# Mutating an antibody against A-type ATP synthase subunit F

Target, A-type ATP synthase subunit F: MRVALVADFDTAIGFKLAGLKEVYAVTDGRQAEEVINKLTKNAEIGIIIITESLANQIRQYIKEKLYERLIPIIVEIPDKKWAPTAMEFIKDIVKRTIGIELLIG

Starting antibody Fv: VH: QVQLQQPGAELVQPGTSVRLSCKASGYTFTNHALHWVKQRPGQGLEWIGEIVPRDDDTNYNEKFKTKATLTVDKSSSTAYMQLSSLTSEDSAVYYCTRMTTLDDDPDYWGQGTLVTVSA VL: DIQMTQSPASLSASVGETVTITCRASGNVGIFVAWYQQKQGKSPQLLVYNANKLADGVPSRFSGSESGTQYSLKINSLQPEDFGSYYCQHDFLGIYTFGSGTKLELK

Predicted starting complex, target first:
Amino acid sequence: MRVALVADFDTAIGFKLAGLKEVYAVTDGRQAEEVINKLTKNAEIGIIIITESLANQIRQYIKEKLYERLIPIIVEIPDKKWAPTAMEFIKDIVKRTIGIELLIG
Amino acid sequence: QVQLQQPGAELVQPGTSVRLSCKASGYTFTNHALHWVKQRPGQGLEWIGEIVPRDDDTNYNEKFKTKATLTVDKSSSTAYMQLSSLTSEDSAVYYCTRMTTLDDDPDYWGQGTLVTVSA
Amino acid sequence: DIQMTQSPASLSASVGETVTITCRASGNVGIFVAWYQQKQGKSPQLLVYNANKLADGVPSRFSGSESGTQYSLKINSLQPEDFGSYYCQHDFLGIYTFGSGTKLELK
């Protein structure tokens, strides 16, 4: 199971540097929706992490497109500058949200 | 090893239909969308449409939505494209492909099927 | 519908030259832009995905870039095996469009 991040440029760079492979920097909700639409066509992507401000811009899309799906699971994270320990927070948030410990390579 | 196997050629008559096959192997068939692409001799590439085998969801280029019908057989890991009401304009090479949209995912293309529409 | 205008349609160049092929999108196509190479009688081969990322096994003399709605493929120091046809391609909200193609020929 693979994890993808959809976020603003600064957040995306922070998580890329912390070791997350699937990172998509977007400028607004429309681009976020475009990326999510493409990611959902690959069932290997089980978790999509998105910043709260982007999620709010596409709240209706998330509800309509993703509400009935078991995969991918949408995990919302705060809009803030993420430190090099960001992957630990991702693993912890995902584990608390779905009860599964992730191995992120 | 991922492979998309297509027959090499089909000779068909105008006004008939043909069903082209694309047999996938080397990966979990339901995990990835498959696409179909047309190339007439000496011409560029045209996207026809895609199908997601997990739920049979299809998306077509508007130009082809009355010409092409995409289906899958999950039990045989085979995708199909039916072309209807064939004319000489349908003579082309037709590729099936698993085009990547994700980092570190490779692109895979079939070898193409040459469809020749002649009386 | 978003269109990709690819230029030039044909290009003659010598081994060792540097060439640039461009595609201009008629609207916002996001980040999912790819470049393909196709040699005579063969399936297309992916060179660049997501505008600027090289596919595995592609020589570093190839590079992709974007500026606004313009996307470029640059080939530094052409080799004999680089001659053939090149296509840009975009995916926007599940609709895929290929550029019209550029035939790169030996001068």
């Amino acid at each position: 199971m693979r994890v993808a991040l959809v976020a603003d440029f600064d957040t995306a760079i922070g998580f890329k540097l912390a070791g997350l492979k699937e990172v998509y920097a977007v400028t607004d909700g429309r681009q976020a929706e475009e990326v999510i639409n493409k990611l959902t066509k690959n069932a290997e992507i089980g978790i999509i992490i998105i910043t709260e401000s982007l999620a709010n811009q596409i709240r209706q899309y998330i509800k309509e497109k993703l509400y009935e799906r078991l995969i991918p699971i949408i995990v919302e994270i705060p809009d803030k500058k993420w430190a090099p320990t960001a992957m630990e927070f991702i693993k912890d948030i995902v584990k608390r949200t779905i009860g599964i410990e992730l191995l992120i390579g | 090893q991922v492979q998309l196997q297509q027959p090499g050629a089909e000779l068909v008559q105008p006004g008939t239909s043909v069903r082209l096959s694309c047999k996938a192997s080397g990966y979990t068939f339901t995990n990835h969308a498959l696409h179909w692409v047309k190339q007439r001799p000496g011409q560029g590439l045209e996207w026809i449409g895609e199908i997601v085998p997990r739920d049979d969801d299809t998306n077509y280029n508007e130009k082809f939505k009355t010409k092409a019908t995409l289906t899958v057989d999950k039990s045989s890991s085979t995708a199909y494209m039916q072309l209807s009401s064939l004319t000489s304009e349908d003579s082309a090479v037709y590729y099936c492909t698993r085009m990547t949209t994700l980092d570190d995912d490779p692109d895979y293309w079939g070898q193409g099927t040459l469809v020749t529409v002649s009386a | 519908d978003i269109q990709m205008t690819q230029s030039p349609a044909s290009l003659s160049a010598s081994v060792g030259e540097t060439v640039t092929i461009t595609c201009r999108a008629s609207g916002n196509v996001g980040i999912f832009v790819a470049w393909y190479q196709q040699k005579q009688g063969k399936s297309p081969q992916l060179l660049v995905y997501n505008a600027n990322k090289l596919a595995d096994g592609v020589p570093s003399r190839f590079s992709g870039s974007e500026s606004g709605t313009q996307y470029s493929l640059k080939i530094n120091s052409l080799q004999p095996e680089d001659f053939g046809s090149y296509y840009c391609q975009h995916d926007f909200l599940g609709i895929y469009t290929f550029g019209s193609g550029t035939k790169l020929e030996l001068k």

The site centres on a target helix bearing E34, V35, K38 and K41, the loop from N42 to I45, and strand residues R2, E22 and Y24. Antibody residues are always marked heavy or light, and unmarked residues belong to the target. Numbering is sequential along each chain.

All structures and binding changes here are computed, not measured in a laboratory. The starting antibody is the first lead.

## Step 1

Problem: Light I31 grazes Y24, E34 and V35, light F32 packs against those three and K38, and light L93 rests on E34. Is binding compromised by three light mutations, I to L at position 31, F to M at 32 and L to W at 93?

Solution: Yes, predicted binding is compromised, and the lead stays. No reliable pose emerges, and no single mutation can be blamed.

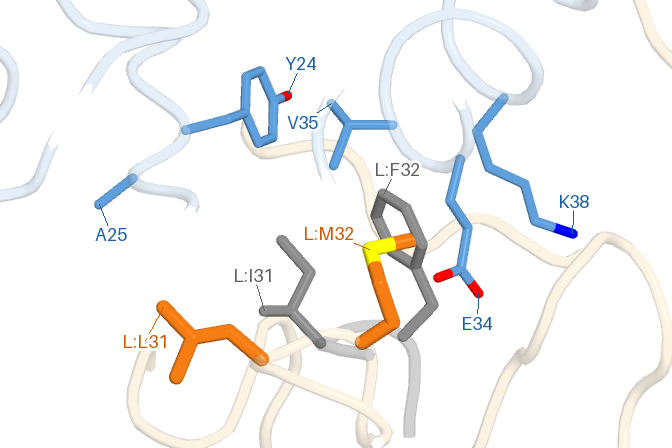
Light I to L at 31 and F to M at 32 near Y24, E34, V35 and K38, with old side chains gray, new ones orange and target residues blue. Dashes in these pictures mark polar contacts in a single prediction; the text follows the consensus of the predictions, so the two can differ.

## Step 2

Problem: Heavy D103 makes a backbone hydrogen bond with R2 and lies near the similarly charged E22. Is D to E at position 103 likely to harm binding?

Solution: No, it is predicted to help, and becomes the current lead. Heavy E103 makes a backbone hydrogen bond with E22, and light I31 gains one with E34. The longer side chain may give its charge more freedom to settle.

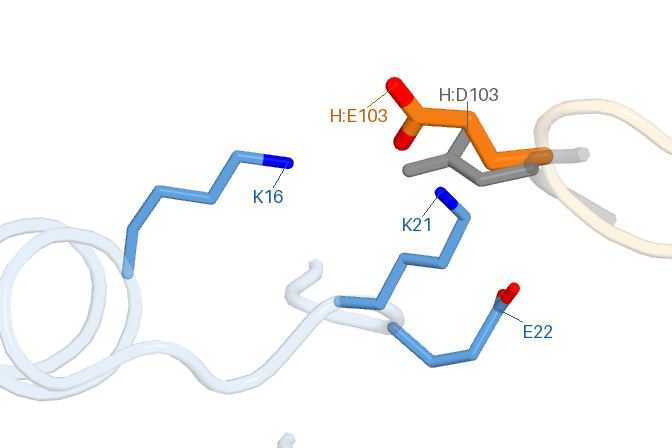
Heavy D to E at 103, with K16, K21 and E22.

## Step 3

Problem: Light G94 brushes N37 and K41. I need a binder at least as good as the current lead. Does G to N at position 94 clear that bar?

Solution: No, it is predicted to fall short and is set aside. Without a dependable pose, contacts cannot explain why.

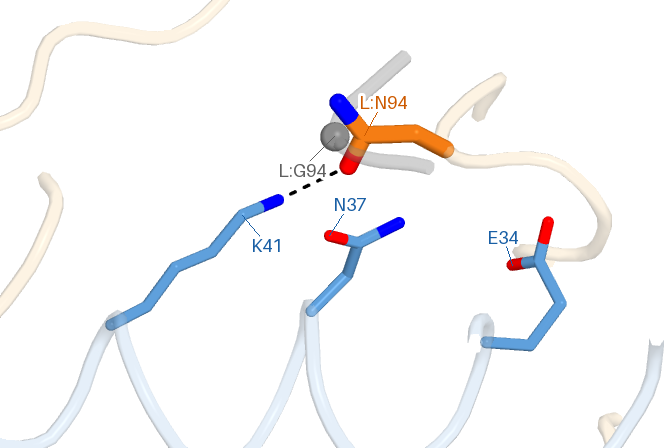
Light G to N at 94, with E34, N37 and K41.

## Step 4

Problem: Heavy T30 just reaches A43. Could you check whether T to S at position 30 makes a better binder?

Solution: The two are predicted to be on par, so the lead stands. Serine has no lasting target contact, suggesting that threonine's methyl group contributes little.

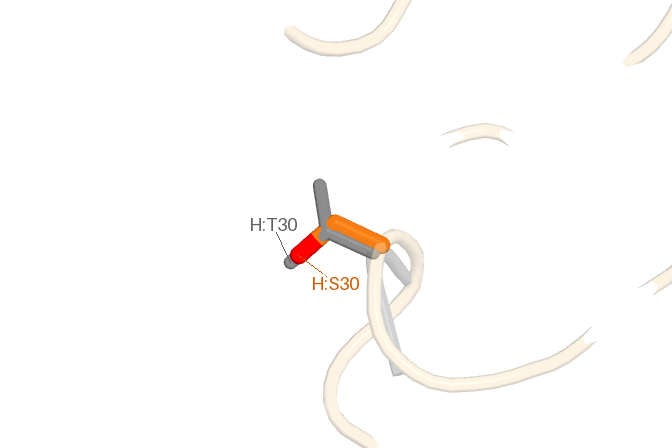
Heavy T to S at 30, with no target residue near enough to draw.

## Step 5

Problem: Light N50 skims Y24. Can you tell me if N to L at position 50 compromises binding?

Solution: Yes, predicted binding suffers badly, and asparagine stays. The pose is uncertain, but this spot may tolerate a small polar amide better than a branched hydrocarbon.

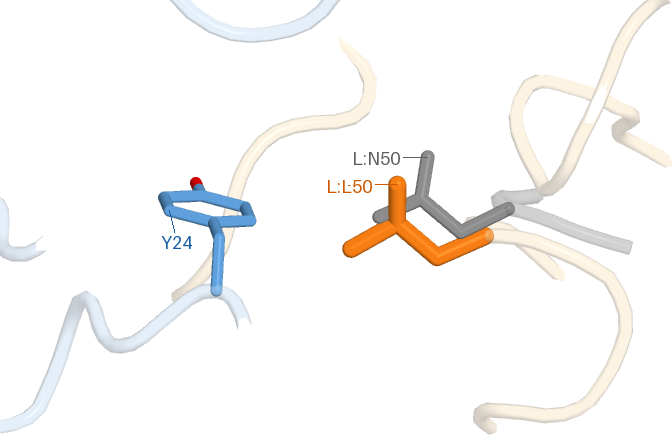
Light N to L at 50, beside Y24.

## Step 6

Problem: Light L93 lies against E33 and E34. Is L to R at position 93 likely to be harmful?

Solution: No, a benefit is predicted, and this becomes the current lead. Arginine still packs against E34 and adds a salt bridge to it, although light I31 loses its hydrogen bond there. A positive side chain plausibly suits this acidic patch better than leucine.

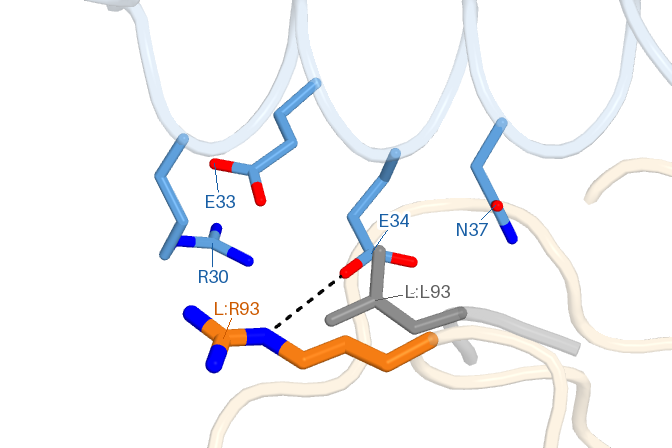
Light L to R at 93, with R30, E33, E34 and N37.

## Step 7

Problem: Heavy T101 touches K38 and hydrogen-bonds to N42, heavy E103 has its backbone bond with E22, and light R93 pairs with E34. Does combining heavy T to V at position 101, heavy E to S at 103 and light R to S at 93 at least match the lead?

Solution: No, it falls far short in prediction and is dropped. No trustworthy pose results. Each mutation removes a hydroxyl or a charge, but their effects cannot be separated.

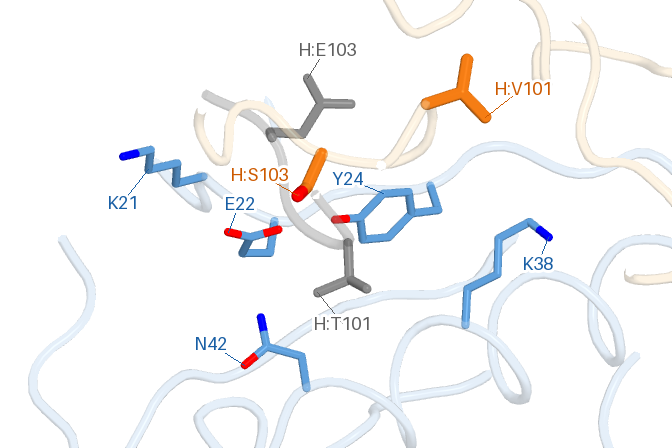
Heavy T to V at 101 and E to S at 103, with K21, E22, K38 and N42.

## Step 8

Problem: Heavy D105 forms a salt bridge with R2 but sits near the acidic E44. Does D to M at position 105 give a better binder?

Solution: No, it is predicted to be far poorer, so aspartate stays. The pose is unresolved, but losing the attraction to R2 probably outweighs any relief from E44.

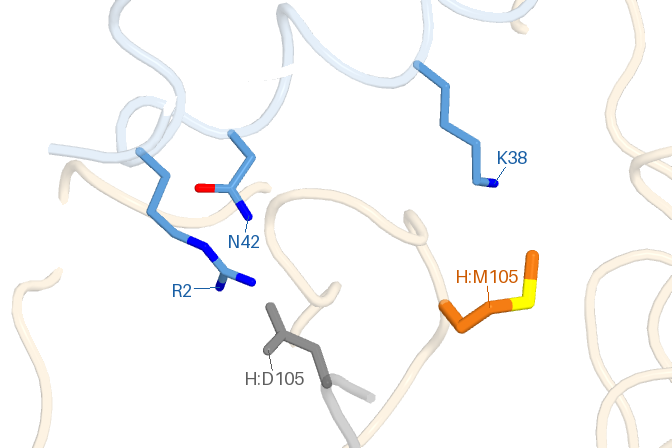
Heavy D to M at 105, laid onto the earlier pose, with R2, K38 and N42.

## Step 9

Problem: Light G30 has no consistent target contact. Does G to L at position 30 compromise binding?

Solution: It doesn't; it strengthens predicted binding and joins the lead. Leucine packs against Q31 and E34, probably covering helix surface that glycine cannot reach. Meanwhile, heavy E103 comes near the like charge of E22.

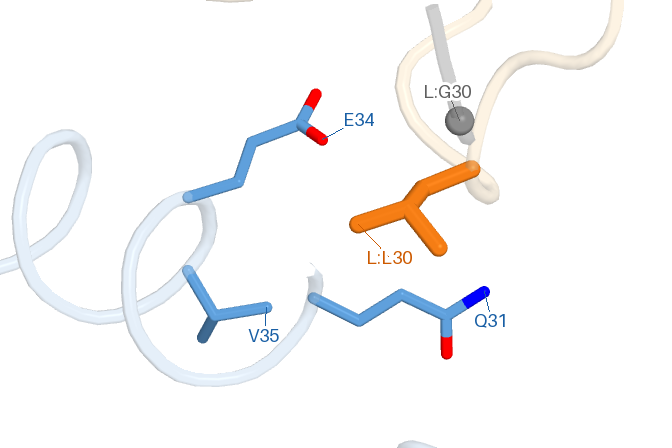
Light G to L at 30, with Q31, E34 and V35.

## Step 10

Problem: Heavy H32 hydrogen-bonds to E44, light V29 has no stable contact, and light R93 rests on E34 near the positive R30. Are heavy H to Y at position 32, light V to I at 29 and light R to S at 93 likely to be harmful together?

Solution: Yes, harm is predicted, and the lead is unchanged. Tyrosine keeps the E44 bond and packs against N42 and E44, while isoleucine remains out of contact. Serine only grazes E34, which light F92 now meets and light L30 leaves, and light Y96 loses its hydrogen bond to K38. A looser hold on the helix may be responsible, though no mutation is tested alone.

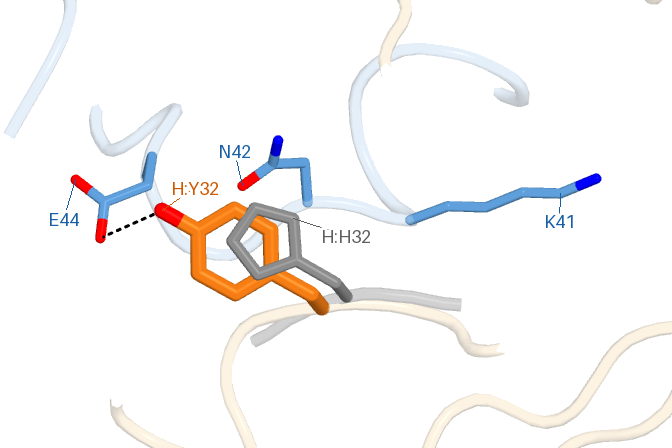
Heavy H to Y at 32, with K41, N42 and E44.

## Step 11

Problem: Light K53 sits near the positive K16, light G94 brushes K41, and light Y96 hydrogen-bonds to K38. Does a light chain with K to L at position 53, G to N at 94 and Y to S at 96 measure up to the lead?

Solution: Yes, it is predicted to surpass it, and all three are kept. Light N94 hydrogen-bonds to N37 and K41, while light L53 and light S96 make no persistent contact. Heavy E103 gains packing with K21, light F92 gains it with E34, and light D91 adds a backbone bond with K38. Light L30 loses its contacts.

Asparagine alone fares worse in step 3, so context matters. Removing repulsion from K16, or tyrosine's bulk, may let the loops settle differently.

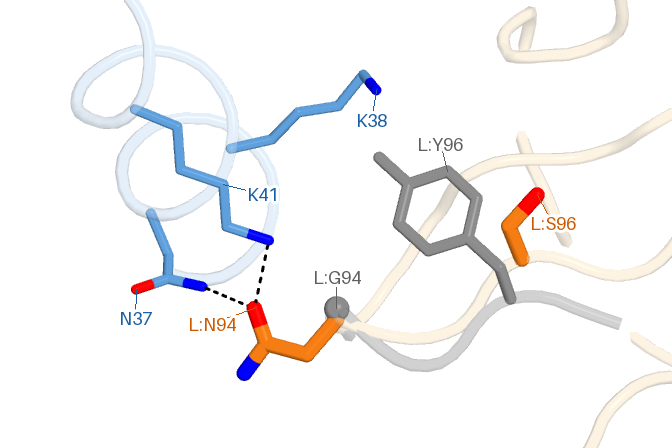
Light G to N at 94 and Y to S at 96, with N37, K38 and K41.

## Step 12

Problem: Light I31 packs against Y24, light N50 skims it, and light D91 holds K38 by a salt bridge and a backbone bond. Could you check whether I to T at position 31, N to L at 50 and D to K at 91 together improve on the lead?

Solution: They don't; the variant is predicted to bind far more poorly, lacks a credible pose and is discarded. Lysine could repel K38, but the leucine is already very costly alone in step 5.

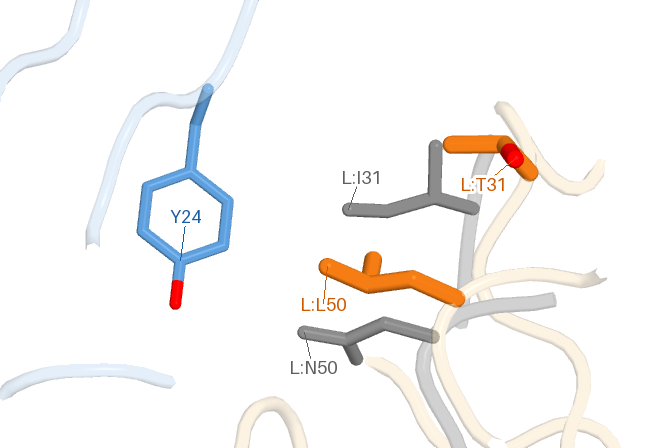
Light I to T at 31 and N to L at 50, laid onto the earlier pose, beside Y24.

## Step 13

Problem: Light N94 hydrogen-bonds to N37 and K41. Does N to L at position 94 compromise binding?

Solution: Yes, modelled binding weakens, so asparagine stays. Leucine makes no regular contact, and heavy D55 loses a salt bridge with R69, although light L30 regains Q31. The amide's hydrogen bonds seem valuable in this lead.

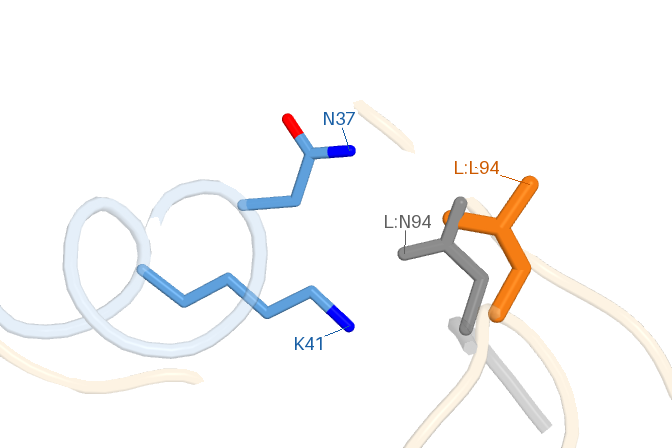
Light N to L at 94, with N37 and K41.

## Step 14

Problem: Light F32 nestles against Y24, V35 and K38. Is F to Y at position 32 likely to be harmful?

Solution: Yes, severe harm is predicted, and phenylalanine stays. Tyrosine meets E34 and K38, leaving Y24 and V35. Heavy H32 loses packing with E44, and heavy E103 its backbone bond with R2 and salt bridge with K16. Light L30 gains Q31, and light R93 a backbone bond with E34. The added hydroxyl may fit this hydrophobic spot poorly and shift the whole interface.

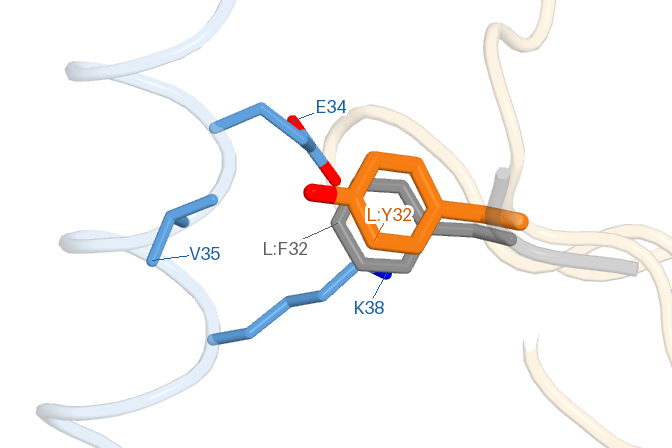
Light F to Y at 32, with the old binder laid onto the new pose, near E34, V35 and K38.

## Step 15

Problem: Heavy N59 only just reaches K41. Is N to E at position 59 at least as good as the current lead?

Solution: No, it is predicted to fall short and is not kept. Glutamate still only grazes K41, forming no salt bridge. Light L30 regains Q31, but heavy D55 loses R69 and light N94 loses N37, so the added charge may disturb nearby pairings.

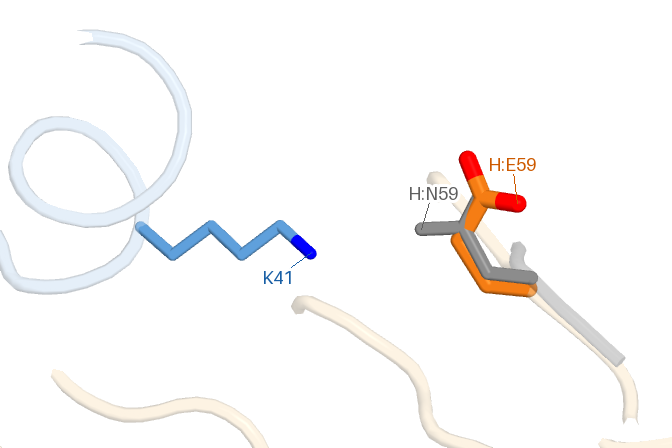
Heavy N to E at 59, beside K41.

## What this target wants

The best design comes from step 11 and is predicted to bind far better than the start. It carries heavy E103 and light L30, L53, R93, N94 and S96.

Final design: VH: QVQLQQPGAELVQPGTSVRLSCKASGYTFTNHALHWVKQRPGQGLEWIGEIVPRDDDTNYNEKFKTKATLTVDKSSSTAYMQLSSLTSEDSAVYYCTRMTTLEDDPDYWGQGTLVTVSA VL: DIQMTQSPASLSASVGETVTITCRASGNVLIFVAWYQQKQGKSPQLLVYNANLLADGVPSRFSGSESGTQYSLKINSLQPEDFGSYYCQHDFRNISTFGSGTKLELK

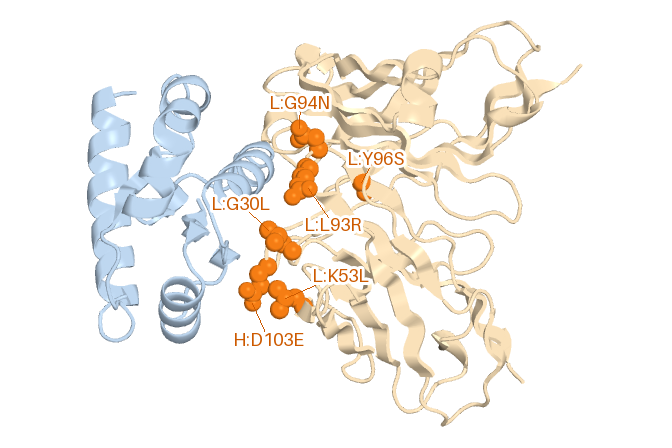
The final complex, with the target pale blue, the antibody pale orange and the mutated side chains as orange spheres.

The predictions favor complementary charges along the target helix: light R93 for E34, light D91 for K38 and heavy E50 for K41. Light N94 adds hydrogen bonds to N37 and K41, though its gain appears only alongside light L53 and S96. Hydrophobic packing comes from light F32 on Y24, V35 and K38, and from heavy L102 on R2, E22, N42 and I45. Heavy N31 and H32 hydrogen-bond to the target loop. Glutamate is favored at heavy 103, aspartate at heavy 105, and leucine over glycine at light 30, although that leucine's contacts do not persist.

The predictions argue against tyrosine at light 32, leucine at light 50 or 94, methionine at heavy 105 and glutamate at heavy 59.